Student: A lysine on one of the target's loops meets two of the binder's tryptophans at once. The target is a response regulator from Nitrososphaerota, and the binder is a nanobody, numbered sequentially along its chain rather than by an antibody scheme.

The target sequence is: MATANKIRVLIIDDNEDVTEAVSDYIESIGDSCTSVNDGKQGLEVIKKEGHNYDAIILDLAMPDFSGYQVLESLKNQGLIEPNNIIIFTASSILDKDVQELMLIGIKTILPKPLSLEHLDETINRFRH

The starting nanobody is: EVQLVESGGGLVQAGGSLRLSCVASGITSGIYSMAWYRQPPGNERDWVATILDDRTYYADSVKGRFTVSRDNAKNTLYLQMNSLEPEDTATYYCWDQIRMIWGQGTLVTVSS

Co-folded model of the target and the binder:
């Protein structure tokens, strides 16, 4: 009889309070979360280890190397759809921006502030 | 457990209007991040409109003609479609971004 798998999450967000809150919650329910607070470092983790994660939560508005830049690099390497990327956004985005995200294969955009109930519902979609 | 059921599609003449509904059942936390997609005959599914909490976003091809709204008391997402054109002919699907599920679709046919 198969048991429920442990969900492995990568969160990329420059706000340490956000990554800490998400990580603490995910680990409290028996799952695993890796936090990265830098966009460029986050991109490197996805490129090298993306296959180790069931879901990748990506913030768009990061200083120095934005989530948009992460997504552009991943698109150019065909790495959007193989990685289950979930966008968290607190900033106002334009219709054009949402359209671009959808065209590159993003299907899930969740608004901040973080609702733990919504996070739980989203993550459980990857549980078998 | 969670289901999305679209309704309100049908045959309408160009220039006409339709209102689509998407009823969500089996949910406890409301419908906050939802989208409409459409699949024209013989084509891939295209994004139409998105509602994120209290903000709405539209594809260029429908902006100004379509309006997305919701009624959380009824767990229902709406798409008001005005000034319909034959190019709007498609099966329309609702998508729940939080629960990552699709509805079964409702067919809209716009005749010349």
């Amino acid at each position: 009889m198969a048991t429920a798998n442990k969900i492995r999450v990568l969160i990329i967000d420059d706000n340490e309070d956000v990554t800490e809150a998400v990580s603490d919650y995910i680990e409290s329910i028996g799952d695993s979360c890796t936090s990265v607070n830098d966009g460029k470092q986050g991109l490197e983790v996805i490129k090298k280890e993306g296959h180790n994660y069931d879901a990748i939560i990506l913030d768009l508005a990061m200083p120095d190397f934005s989530g948009y830049q992460v997504l552009e690099s991943l698109k150019n390497q065909g790495l959007i759809e193989p990685n289950n990327i979930i966008i968290f956004t607190a900033s106002s985005i334009l219709d054009k921006d949402v359209q671009e995200l959808m065209l590159i294969g993003i299907k899930t955009i969740l608004p901040k502030p973080l609702s733990l109930e919504h996070l739980d519902e989203t993550i459980n979609r990857f549980r078998h | 457990e969670v289901q999305l059921v679209e309704s309100g599609g049908g045959l309408v003449q160009a220039g006409g209007s339709l209102r689509l509904s998407c009823v969500a059942s089996g949910i406890t936390s409301g419908i906050y991040s939802m989208a409409w997609y459409r699949q024209p005959p013989g084509n891939e599914r295209d994004w139409v409109a998105t509602i994120l909490d209290d903000r709405t976003y539209y594809a260029d091809s429908v902006k100004g003609r379509f309006t997305v709204s919701r009624d959380n008391a009824k767990n229902t997402l709406y798409l008001q479609m005005n000034s319909l054109e034959p190019e709007d002919t498609a099966t329309y699907y609702c998508w729940d971004q939080i629960r990552m599920i699709w509805g079964q679709g409702t067919l809209v046919t716009v005749s010349s």

What surrounds that lysine?

Tutor: The target's Lys107 lies in a loop with Thr108 and Ile109, flanked by a helix carrying Asp95, Val98, Gln99 and Met102 and another carrying His118, Glu121, Thr122 and Arg125. Every structure and binding effect here is a computed prediction, not a measurement. Each mutant is compared with the parent sequence, meaning the best design so far.

Student: Does Ser29Arg improve binding over the parent sequence?

Tutor: No, predicted binding declines. This CDR1 serine rests against the target's Glu117 and hydrogen-bonds to Glu121. Arginine might seem a natural partner for those acids, but the mutant has no reliable pose to interpret.

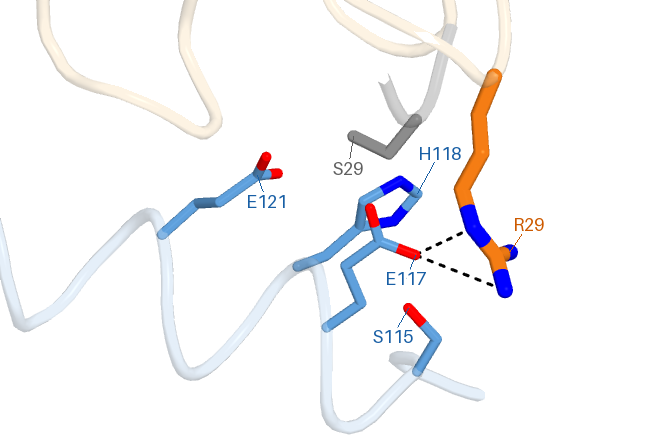
Ser29Arg near target Glu117 and Glu121, with the old side chain gray, the new one orange and target residues blue. Dashes in these pictures mark polar contacts in a single prediction; only those that persist from model to model count as bonds in the text.

Student: Would Ala59Val bind less well than the parent sequence?

Tutor: No, it is predicted to bind better, and becomes the parent sequence. Both alanine and valine at this CDR2 position only graze the target's Gln99, so the contacts don't explain the gain.

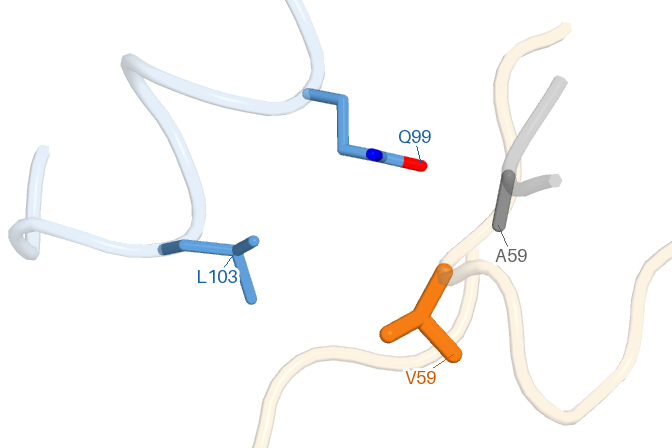
Ala59Val beside target Gln99 and Leu103.

Student: Does Leu52Met + Tyr57Thr weaken binding?

Tutor: Yes, the model weakens it greatly. In CDR2, methionine keeps leucine's contact with the target's Ile109, while threonine still meets Asp95 and Val98 and adds Gln99. Losing the broad aromatic ring may be costly, but the two replacements can't be separated.

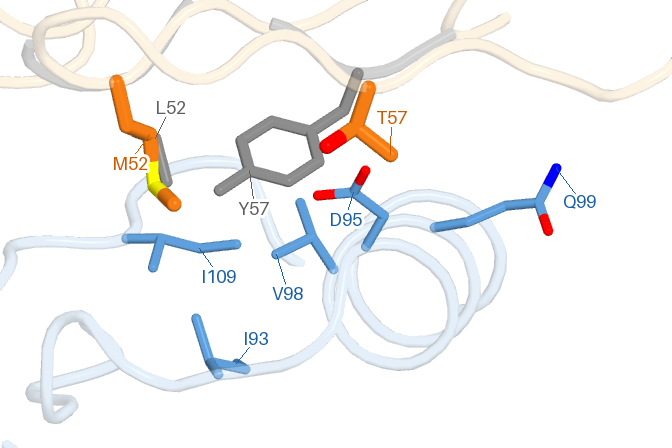
Leu52Met + Tyr57Thr with target Asp95, Val98, Gln99 and Ile109.

Student: Rate Ser29Arg, now with Val59 present: helps, hurts, or neutral?

Tutor: It hurts the predicted binding. Serine's hydrogen bond to the target's Glu121 becomes a salt bridge, and the binder's Ile98 gains a backbone hydrogen bond to Thr122. Perhaps those gains don't repay confining a long, flexible side chain.

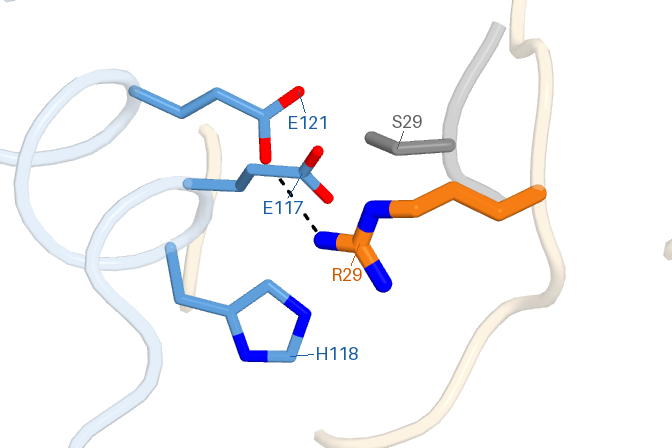
Ser29Arg near target Glu117, His118 and Glu121.

Student: Tell me whether Ser29Glu + Leu52His affects binding.

Tutor: It seems to: predicted binding weakens sharply, and no dependable pose emerges. Glutamate could repel the target's Glu121, which serine hydrogen-bonds, and histidine is more polar than the leucine lying against Ile109. Either could be responsible.

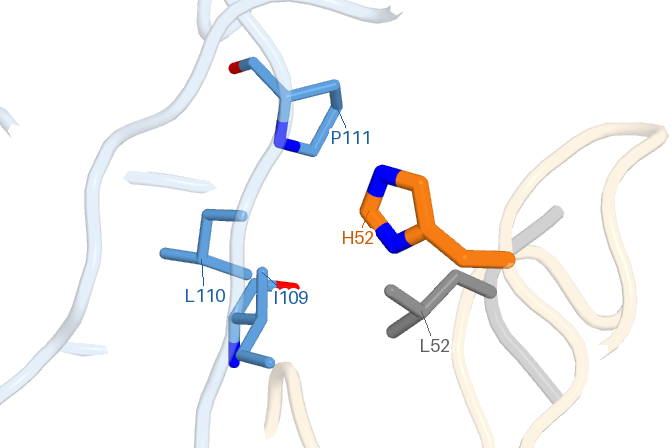
Leu52His near target Ile109, Leu110 and Pro111.

Student: Would Gln97Tyr help or hurt the interaction?

Tutor: Hurt, by the prediction. This CDR3 glutamine lies against the target's Lys107 and Thr108, with hydrogen bonds to Thr108 and the Ile109 backbone. Tyrosine reaches the target's Met102 but loses both bonds, and the binder's Trp102 leaves Lys107. The rigid ring probably fits poorly here.

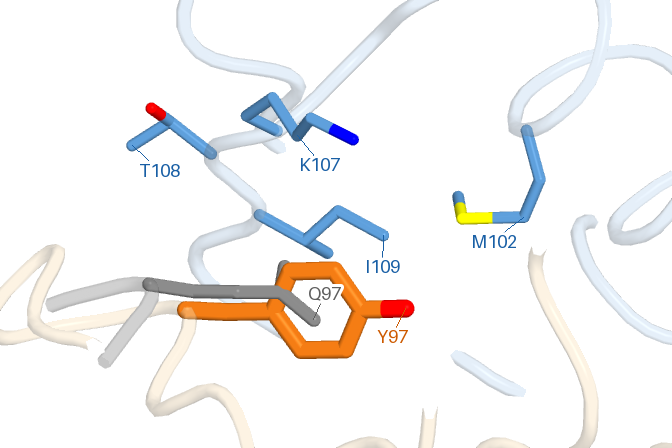
Gln97Tyr among target Met102, Lys107, Thr108 and Ile109.

Student: Does Tyr57Arg improve on the parent sequence?

Tutor: No, predicted binding declines steeply, with no trustworthy pose. Tyrosine covers the target's Asp95 and Val98. Arginine could in principle pair with the aspartate, but is presumably a poor substitute for a ring over the nonpolar valine.

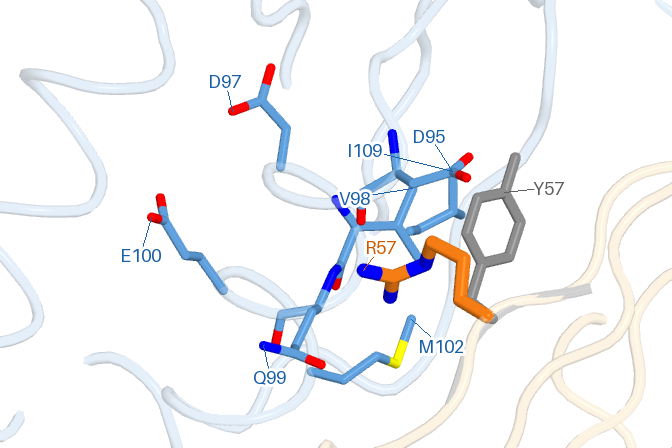
Tyr57Arg laid onto the parent sequence's pose, near target Asp95, Val98 and Gln99.

Student: Would Ser33Ala bind less well?

Tutor: No, about as well in the model, so Ser33 stays. This CDR1 serine only brushes the target's Ile109 and Pro111, and alanine brushes Ile109 alone. The hydroxyl appears dispensable.

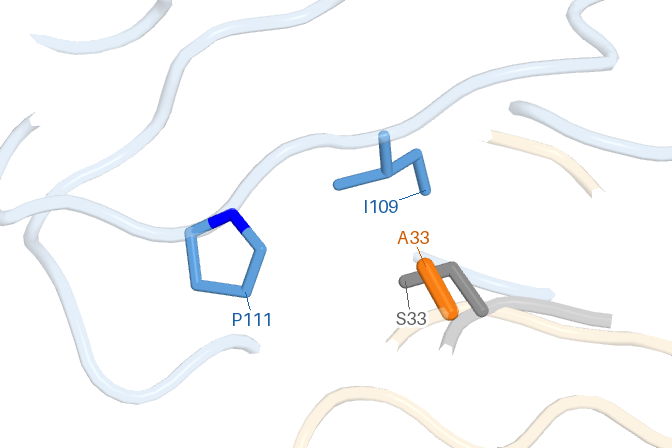
Ser33Ala beside target Ile109 and Pro111.

Student: Does Ser29Tyr + Tyr57Asn weaken binding?

Tutor: Yes, it is predicted to. Tyr29 lies against the target's Glu117 and Glu121 but gives up serine's hydrogen bond. Asn57 keeps touching Asp95 and Val98, though with less surface than a ring offers. Neither replacement can be blamed individually.

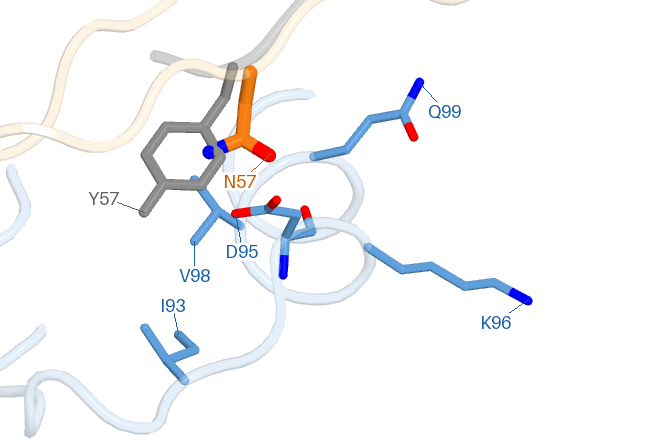
Tyr57Asn near target Asp95, Val98 and Gln99.

Student: Rate Val59Tyr: helps, hurts, or neutral?

Tutor: Neutral, as computed, and valine stays. Tyrosine makes fuller contact with the target's Gln99 than valine does, so there seems to be room for a larger residue but no further reward.

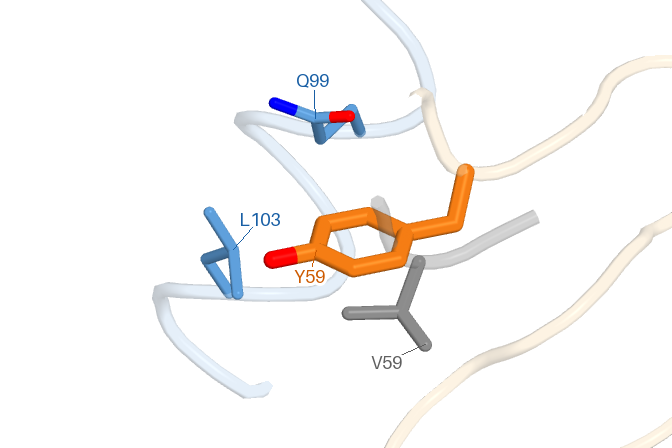
Val59Tyr beside target Gln99 and Leu103.

Student: Tell me whether Gln97Glu + Met100Asp affects binding.

Tutor: It seems to: modelled binding weakens drastically, leaving no credible pose. Glutamate cannot donate glutamine's hydrogen bond to the target's Ile109 backbone. Aspartate puts a charge where CDR3's methionine lies against the target's Arg125 and Phe126. Both plausibly cost something, despite the basic residues nearby.

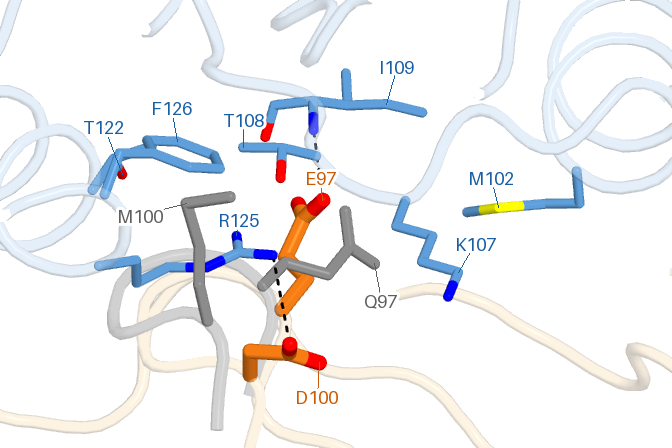
Gln97Glu + Met100Asp with target Lys107, Ile109, Arg125 and Phe126.

Student: Would Thr50Val help or hurt?

Tutor: Neither, really, in the prediction, so threonine stays. Swapping a hydroxyl for a methyl turns this CDR2 residue's glancing touch on the target's Met102 into proper packing, apparently too small a change to matter.

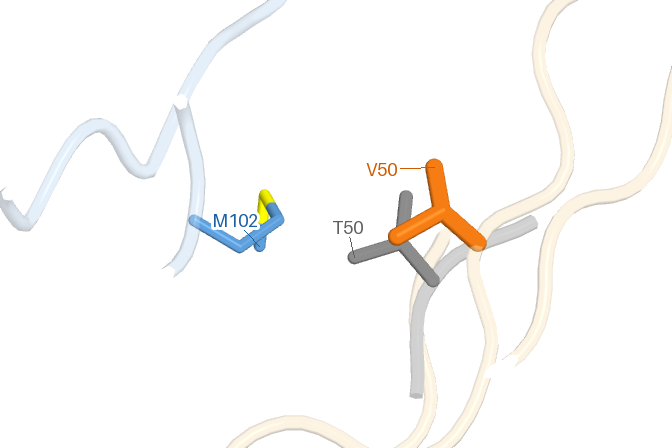
Thr50Val next to target Met102.

Student: Does Ile98Phe + Arg99Trp improve binding?

Tutor: No, predicted binding falls a long way. In CDR3, isoleucine sits against the target's His118 and Glu121, with a backbone hydrogen bond to Thr122; phenylalanine loses that bond and only skims the surface. Tryptophan touches Glu121 but forfeits arginine's salt bridge. The binder's Ser29, Tyr32 and Leu52 also lose contacts, suggesting that the two rings together unsettle the fit.

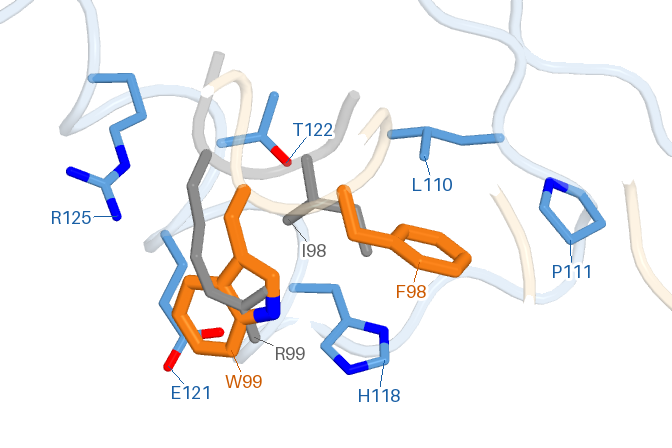
Ile98Phe + Arg99Trp with target His118, Glu121, Thr122 and Arg125.

Student: Would Gln97Met bind less well than the parent sequence?

Tutor: No, it is predicted to bind far better, and joins Val59 in the parent sequence. Methionine gives up the hydrogen bond to the target's Ile109 backbone, but keeps the Lys107 and Thr108 contacts and adds packing against Met102. Tyrosine also reaches Met102, so I infer that the advantage lies in doing so with a flexible, nonpolar chain that preserves the backbone bond to Thr108.

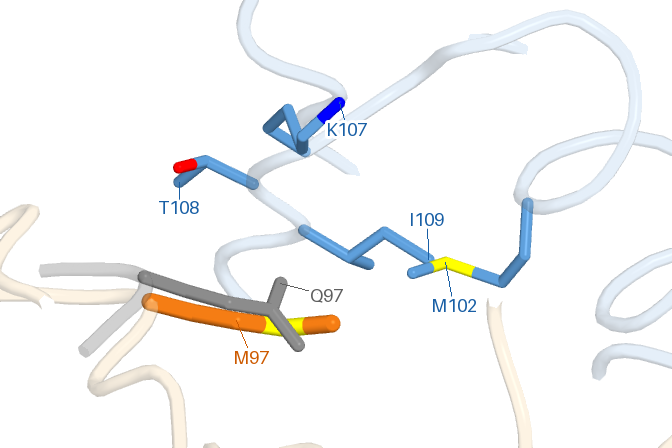
Gln97Met among target Met102, Lys107, Thr108 and Ile109.

Student: Does Ser33Asn weaken binding?

Tutor: No, predicted binding looks unaffected, and serine stays. Asparagine turns a faint touch into a hydrogen bond with the target's Ile109 backbone. However, the binder's Asp60 and Arg99 lose backbone hydrogen bonds to the target's Gln99 and Arg125 respectively, which may offset it.

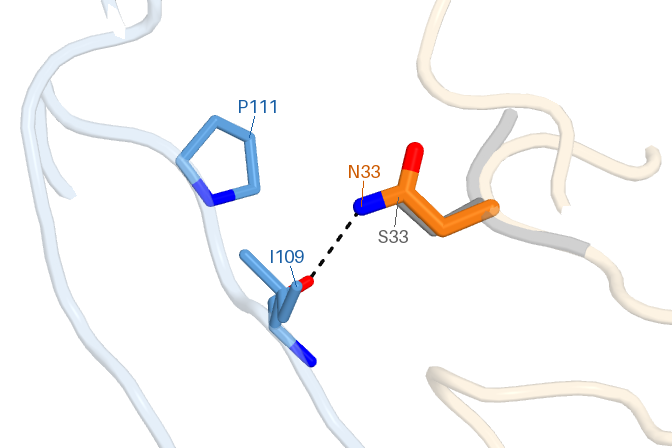
Ser33Asn beside target Ile109 and Pro111.

Student: Rate Ser33Asn + Val59Ala: helps, hurts, or neutral?

Tutor: It hurts in the model. Asn33 again bonds to the target's Ile109 backbone, while alanine loses valine's slight touch on Leu103, and the binder's Leu52 shifts from Ile109 to Val98. Since Ser33Asn alone is neutral, removing valine is the likely cause, though its sparse contacts hardly explain why.

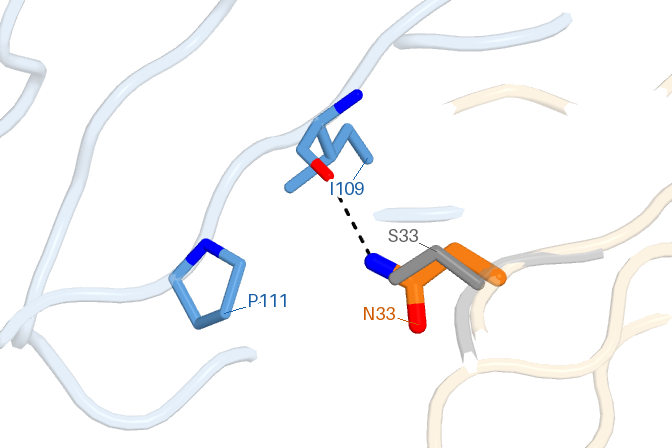
Ser33Asn, from the double mutant, beside target Ile109 and Pro111.

Student: Tell me whether Leu52Tyr + Ile98Leu affects binding.

Tutor: It seems to: predicted binding improves, and both enter the parent sequence. Tyr52 keeps the packing on the target's Ile109 and adds a hydrogen bond to the Leu110 backbone. Leu98 retains isoleucine's contacts with His118, Glu121 and Thr122. Elsewhere the binder's Tyr57 gains a hydrogen bond to the target's Asp95, while Ser29 loses its bond to Glu121. Tyr52's new bond is a tempting explanation, but neither replacement is tested alone.

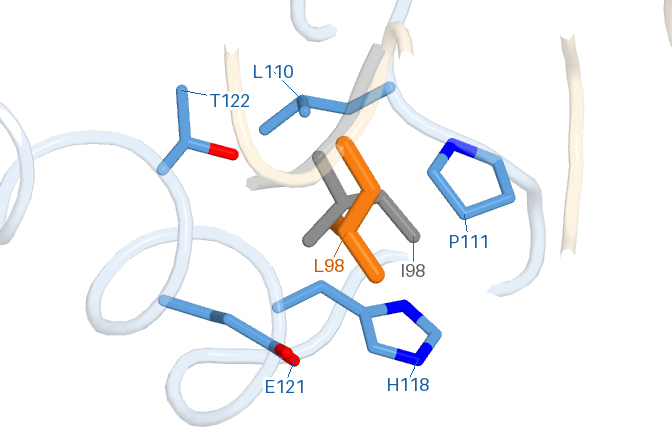
Ile98Leu near target His118, Glu121 and Thr122.

Student: Would Trp95Tyr + Met97Glu help or hurt?

Tutor: Hurt, and severely, by the prediction; no convincing pose remains. CDR3's Trp95 lies against the target's Lys107 and hydrogen-bonds to its backbone, a geometry tyrosine may not reproduce. Glutamate brings a charge to where methionine meets the target's Met102. Their separate costs are unknown.

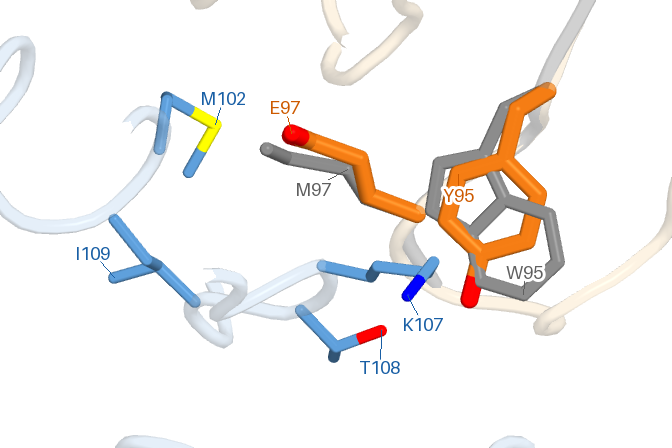
Trp95Tyr + Met97Glu laid onto the parent sequence's pose, near target Met102, Lys107 and Thr108.

Student: Does Met97Gln improve on the parent sequence?

Tutor: No, predicted binding declines greatly. Glutamine recovers the hydrogen bond to the target's Ile109 backbone but abandons Met102. The binder's Thr50 also leaves Met102, and Tyr52 loses its bond to Leu110. This reversal supports the inference that nonpolar packing here is worth more than glutamine's hydrogen bond.

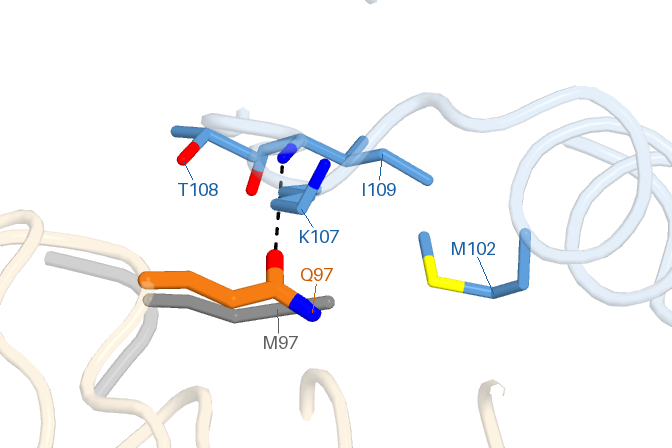
Met97Gln among target Met102, Lys107, Thr108 and Ile109.

Student: Which design comes out best overall?

Tutor: The one carrying Leu52Tyr + Ala59Val + Gln97Met + Ile98Leu. It is predicted to bind far better than the starting nanobody, with a confidently modelled interface.

Its sequence is: EVQLVESGGGLVQAGGSLRLSCVASGITSGIYSMAWYRQPPGNERDWVATIYDDRTYYVDSVKGRFTVSRDNAKNTLYLQMNSLEPEDTATYYCWDMLRMIWGQGTLVTVSS

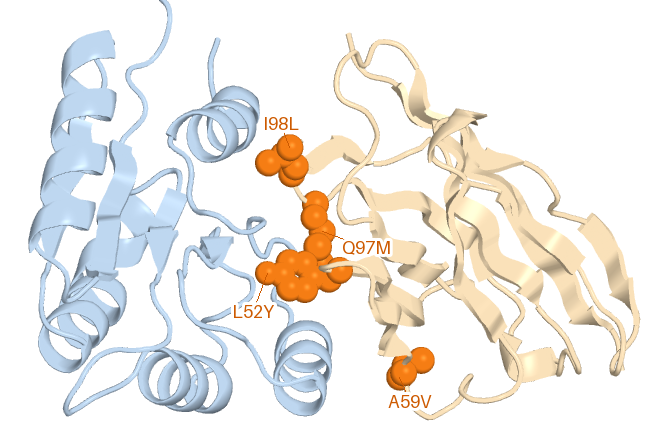
The whole final complex, with the target pale blue, the binder pale orange and side chains that differ from the start as orange spheres.

Student: What does this target want from a binder?

Tutor: Above all, the predictions favor nonpolar cover for the target's Met102, supplied by the binder's flexible Met97 alongside Trp47 and Thr50. On the target's loop, they favor keeping Trp95 against Lys107, the backbone bond from position 97 to Thr108, and Tyr52 against Ile109 and bonded to Leu110. The binder's Tyr57 suits the target's Asp95 and Val98 by offering both a hydroxyl and a ring.

Along the target's other helix, the favored design has aliphatic Leu98 against His118, Arg99 paired with Glu121, and nonpolar Met100 against Phe126, although these binder positions are only varied in pairs. Binder position 59 does better with valine than alanine, small Ser29 is best left alone, and positions 33 and 50 tolerate the modest changes tried.

The predictions discourage arginine at binder positions 29 and 57, and glutamine or tyrosine at 97. Less certainly, because the evidence comes from double mutants, they discourage acids at 97 and 100 and rings at 98 and 99. An extra salt bridge or hydrogen bond does not by itself ensure better predicted binding.